Designing a Minibinder Against a Thermoplasmata Acyltransferase

The target is an acyltransferase from Thermoplasmata.

Target sequence: MDPCLTEIGSNCTIGLYSVIYCHIHDYEKGTISMDPVKIGNNVVIGAGAYIMPGVVVEDNVKIAAGAVVTKSQILKKGKTYAGIPAREIKAKKKIR

Starting minibinder sequence: SSITFNVGGVRMRIELKNAPSPERILRRGRRALLRHFEKNRGEYESLSPMERAERLLDAAYNIYSARVKGTKARMRFHVEYPPQ

Modelled complex:
Amino acid sequence: MDPCLTEIGSNCTIGLYSVIYCHIHDYEKGTISMDPVKIGNNVVIGAGAYIMPGVVVEDNVKIAAGAVVTKSQILKKGKTYAGIPAREIKAKKKIR
Amino acid sequence: SSITFNVGGVRMRIELKNAPSPERILRRGRRALLRHFEKNRGEYESLSPMERAERLLDAAYNIYSARVKGTKARMRFHVEYPPQ
Repeated sequence: MDPCLTEIGSNCTIGLYSVIYCHIHDYEKGTISMDPVKIGNNVVIGAGAYIMPGVVVEDNVKIAAGAVVTKSQILKKGKTYAGIPAREIKAKKKIR
Repeated sequence: SSITFNVGGVRMRIELKNAPSPERILRRGRRALLRHFEKNRGEYESLSPMERAERLLDAAYNIYSARVKGTKARMRFHVEYPPQ
């Protein structure tokens, strides 16, 4: 079975209360926009994360709890993202 | 590339990024959706404008997904229906 609006790869973890949005519906204007979300393999989405329409989450990405991934953002393979708006977290920094 | 057209009383816009031959895919998909609507006109005409827009959007998604399957294309859909 293939979800038509959101593709999710294998081995993914999605935390409690996280939300993935593929649609934005403006009832007053009578408009619906759809921008499918694509989630790769081995993705970890922390609790309470919010994923906006059109987002691409590549393989092995980690999304921290409470992160807000903004519309059409592309999260690169193997990286970790956090914050509002979600930004890549560097694994280490040079101290010198 | 994008295409904009009317179907079933709603205005639909479909955008393709990173597609091979995007204009051809857009035109063929439009033809398929228009044909789908005509084949099922009675069912669509029994729906509110909002419900019709939602169902046509789902049909459009299925049609275009099949046509870009296996490519790196990304799709975006926008539909506008009478608000009253």

Every structure and outcome described here is predicted by computation, and none has been measured in an experiment.

The first step makes the replacement Asn62→Arg in the binder's second helix, where the asparagine only grazes target Cys4. Predicted binding is essentially unchanged. The arginine finds no lasting partner, so its length and charge seem to add nothing here. The starting design remains the running best.

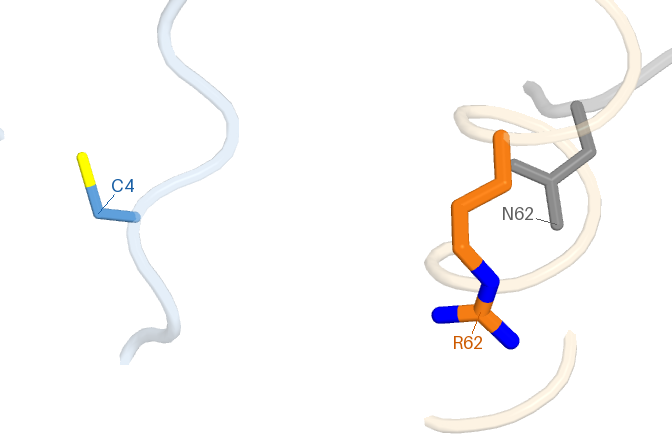
Asn62→Arg near target Cys4, with the old side chain in gray, the new one in orange and target residues in blue. In every panel, a dashed line is a polar contact in that particular model; the description keeps to bonds found in a majority of the models.

On the same helix, Leu57 rests against target Ile32 and Met34. Leu57→Ala scores far below the running best, and the variant cannot be placed on the target with confidence. A methyl group is probably too small to cover these hydrophobic side chains. Leucine stays.

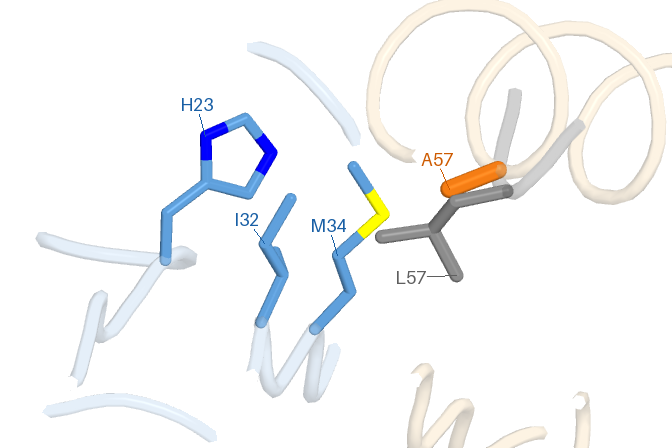
Leu57→Ala with target His23, Ile32 and Met34.

Next comes Arg74→Gly in the binder's third strand, where the arginine hydrogen-bonds to the backbone of target Pro36 and Gly54. The replacement is computed to be unfavorable. Glycine only brushes target Lys38, and binder Met50 and Tyr81 lose touch with target His25, although binder Glu54 now meets it. The missing arginine hydrogen bonds are a likely cause, and the replacement is dropped.

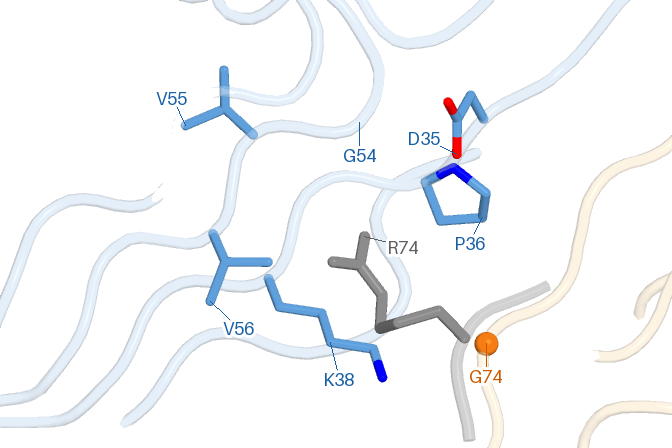
Arg74→Gly with target Pro36, Lys38, Gly54 and their neighbors.

Arg74→Tyr exchanges the same backbone-binding side chain for an aromatic one. It scores below the running best, with no reliable binding geometry. A stiff ring with a hydroxyl presumably cannot reproduce the reach and hydrogen bonding of arginine, which is retained.

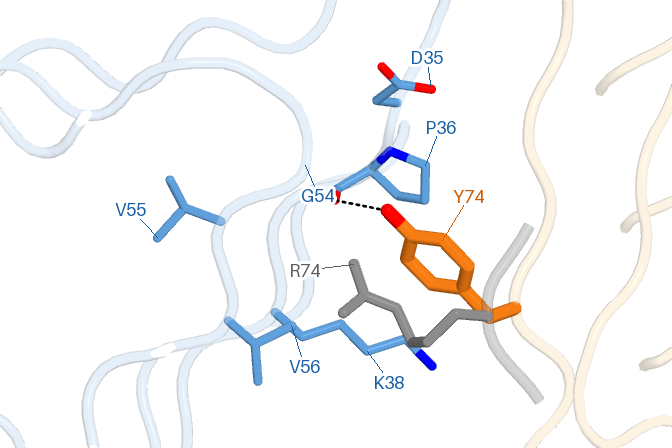
Arg74→Tyr with target Pro36, Lys38, Gly54 and their neighbors.

Farther along the strand, Val79 pairs its backbone with that of target Ile32 and also packs against that residue. With Val79→His, predicted binding is greatly reduced, and the binder's position becomes uncertain. Valine is compact, nonpolar and well suited to strands, so a larger, polar ring may disturb both packing and pairing. Valine is kept.

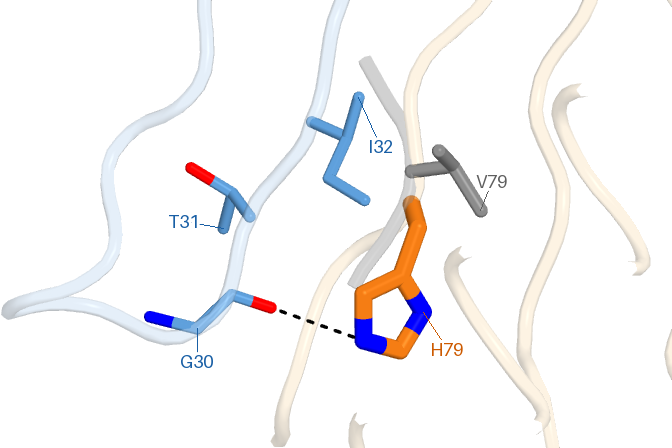
Val79→His with target Gly30, Thr31 and Ile32.

Leu57→Phe returns to the helix residue lying on target Ile32 and Met34. This variant scores below the running best. The ring keeps those contacts and reaches target His23, while binder Glu54 gains a hydrogen bond to target His25. However, binder Met50, Tyr61 and Glu80 lose their packing on target His25, Leu5 and Thr31, respectively. The extra bulk appears to shift the interface, and leucine remains.

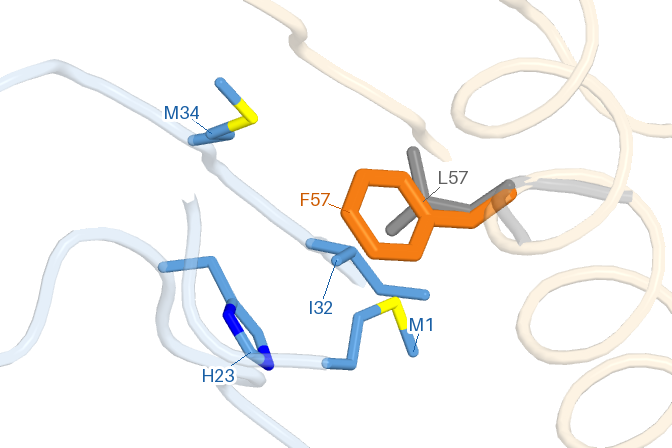
Leu57→Phe with target Met1, His23, Ile32 and Met34, the old binder superimposed on the new pose.

The next step, Leu57→Arg, brings a charge to that contact with target Ile32 and Met34. It is computed to be strongly unfavorable, and no dependable pose emerges. Burying a charged group against hydrophobic residues is costly, which plausibly explains the result. The starting design is still the running best.

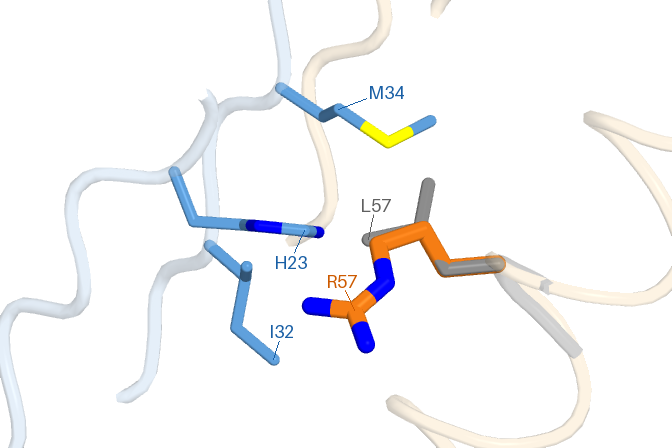
Leu57→Arg with target His23, Ile32 and Met34, the variant superimposed on the earlier design's pose.

In the third strand, Arg76 packs against target Asp35 and forms a salt bridge with it. After Arg76→His, predicted binding is improved. Histidine keeps the packing and hydrogen-bonds to the aspartate, while its binder neighbors Met75 and Phe77 gain contact with target Pro36. The shorter side chain may let the strand settle closer, outweighing the lost salt bridge. This variant becomes the running best.

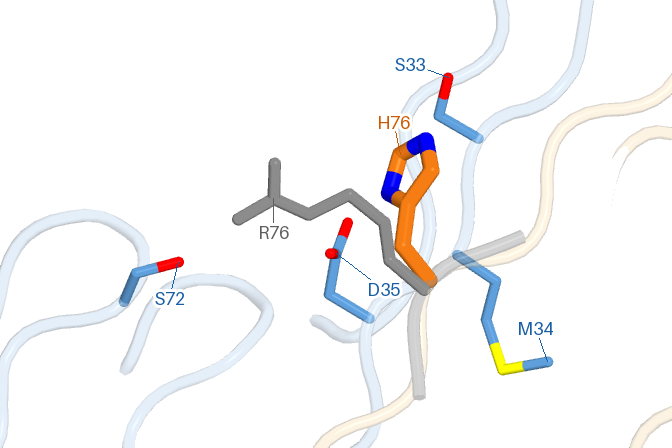
Arg76→His with target Ser33, Met34, Asp35 and Ser72.

Tyr61→Ser alters a helix residue that hydrogen-bonds to the backbone of target Cys4 and Leu5 and packs against target Cys4, Met34 and Pro36. The variant scores above the running best. Serine hydrogen-bonds to the backbone of target Pro3 and touches both Pro3 and Met34. Binder Asp58 and Asn62 also reach that proline, and Asp58 gains a hydrogen bond to target His23. Removing the ring seems to let the helix meet the target's N-terminal loop more closely, offsetting lost contacts with target His25 and Ser33. Ser61 is carried forward alongside His76.

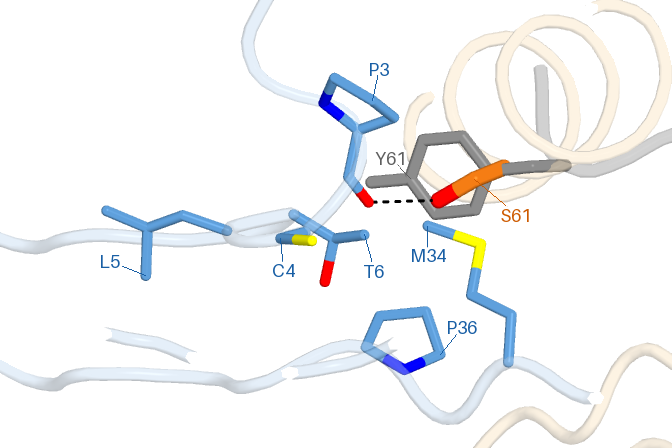
Tyr61→Ser with target Pro3, Cys4, Leu5, Thr6, Met34 and Pro36.

Binder Tyr81 pairs its backbone with target Gly30 and lies against target Gly30, Thr31 and Ile32. Tyr81→Pro reduces predicted binding. Proline touches only Gly30, and new packing by binder Met50 and Glu54 does not compensate. Lacking a backbone NH, proline probably cuts the strand pairing short, though the loss of the aromatic ring may matter too. Tyrosine stays.

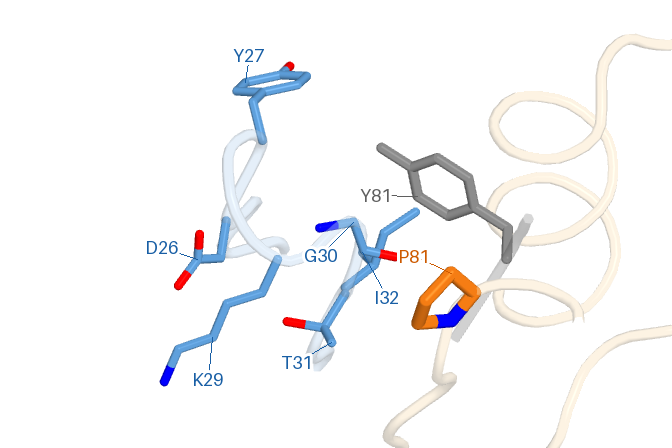
Tyr81→Pro with target Gly30, Thr31, Ile32 and their neighbors.

Leu57→Ile changes the branching of the side chain on target Ile32 and Met34 without changing its size. The replacement is computed to be favorable. Isoleucine holds those contacts and adds target Ser33, while binder Glu54 now packs on target Ile32. Together with the alanine, phenylalanine and arginine variants, this suggests a site that needs a medium-sized aliphatic group and is sensitive to its shape. Ile57 joins the running best.

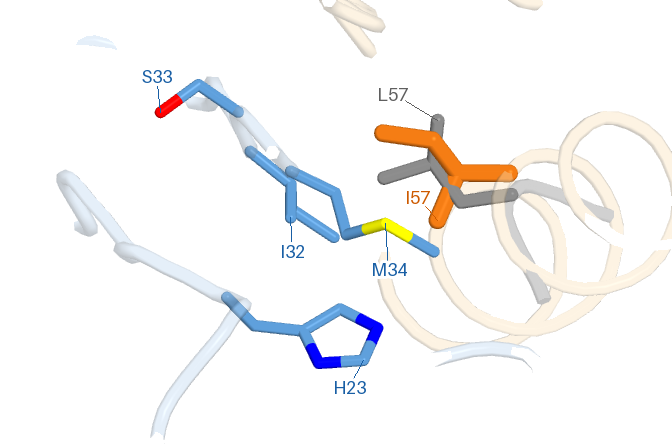
Leu57→Ile with target His23, Ile32, Ser33 and Met34.

Ser65→Ala removes a hydroxyl from a helix residue that touches target Thr6. The variant scores about level with the running best. Alanine preserves the contact, and binder Met75 also reaches that threonine. The hydroxyl appears to contribute little, and with no clear gain, serine is left in place.

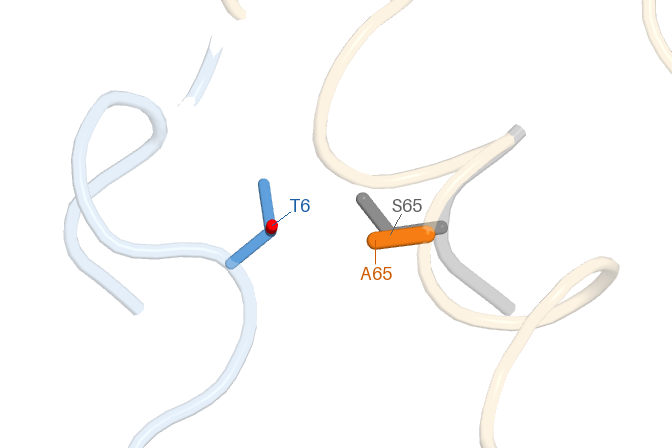
Ser65→Ala with target Thr6.

Arg74→Tyr is now tried in the updated design, where the arginine hydrogen-bonds to the backbone of target Gly54 and Ser72 and packs on target Val56 and Ile74. Predicted binding is again reduced. Tyrosine keeps only the Val56 contact, while binder Met75 picks up target Thr6. Although the arginine's partners have partly changed, its hydrogen bonds to the target backbone still seem important, and it is retained.

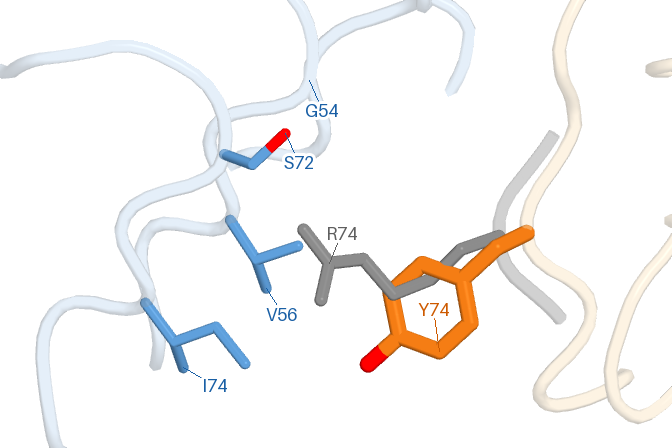
Arg74→Tyr with target Gly54, Val56, Ser72 and Ile74.

Val79→Trp puts a large aromatic group at the strand position that pairs with and packs on target Ile32. It scores far below the running best and yields no trustworthy model of the complex. Since histidine also fares badly here, the likely problem is too little room for a ring. Valine remains.

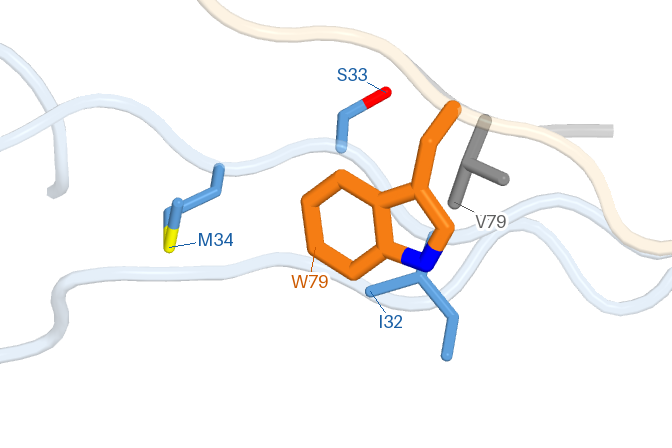
Val79→Trp with target Ile32, Ser33 and Met34.

In the second helix, binder Glu54 leans on target Ile32. Glu54→Ile leaves predicted binding about the same. Isoleucine keeps that contact, and binder Met50 and Tyr81 regain target His25, while Tyr81 loses target Thr31. The position seems to accept either a charged or a nonpolar side chain, and the running best keeps its glutamate.

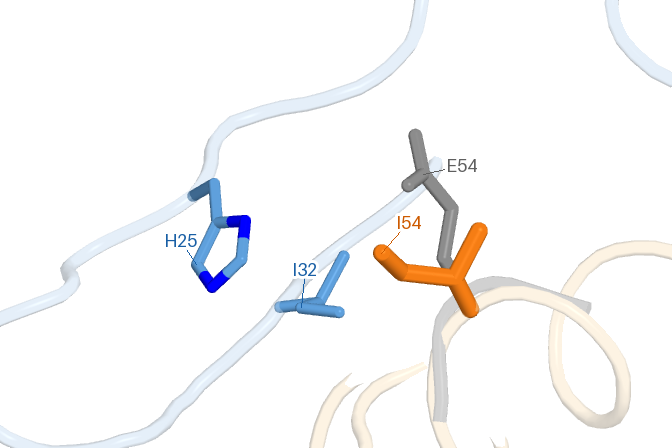
Glu54→Ile with target His25 and Ile32.

His76→Arg restores the original residue where histidine packs on and hydrogen-bonds to target Asp35. The reversal is computed to be strongly unfavorable. The salt bridge returns, but the arginine also lies close to target Lys71. Repulsion between these positive charges may add to the cost of the longer side chain, and histidine is kept.

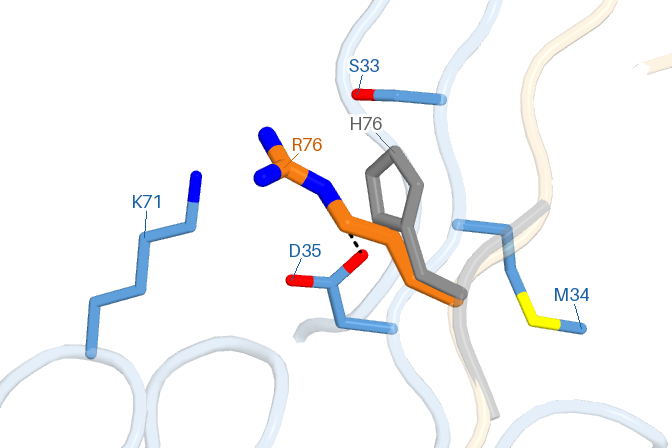
His76→Arg with target Ser33, Met34, Asp35 and Lys71.

The best design overall carries Leu57→Ile, Tyr61→Ser and Arg76→His. It scores far above the starting design, and its interface is predicted with confidence.

Final sequence: SSITFNVGGVRMRIELKNAPSPERILRRGRRALLRHFEKNRGEYESLSPMERAERLIDAASNIYSARVKGTKARMHFHVEYPPQ

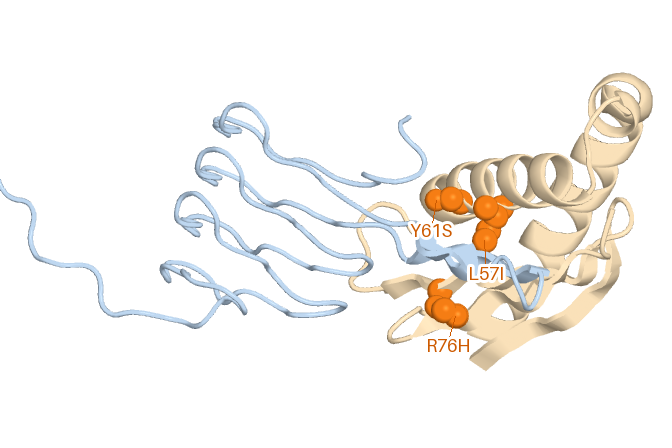
The final complex, with the target in pale blue, the binder in pale orange and side chains that differ from the start as orange spheres.

For this target, the predictions favor a binder strand whose backbone pairs with target Gly30, Ile32 and Met34, here through Tyr81, Val79 and Phe77, with a helix covering the same hydrophobic patch. Over target Ile32 and Met34, they favor compact aliphatic side chains: valine at binder position 79, and isoleucine ahead of leucine at 57. Aromatic rings at either position, alanine or arginine at 57, and proline at 81 are best avoided.

Around this patch, the predictions favor specific polar residues. A small serine at binder position 61 suits target Pro3 better than the bulky tyrosine suits that loop. Arginine at 74 reaches the target backbone as glycine and tyrosine do not, whereas histidine at 76 serves target Asp35 better than arginine, which can bring a positive charge near target Lys71. Binder positions 54, 62 and 65 appear more tolerant, although each was tested with only one replacement.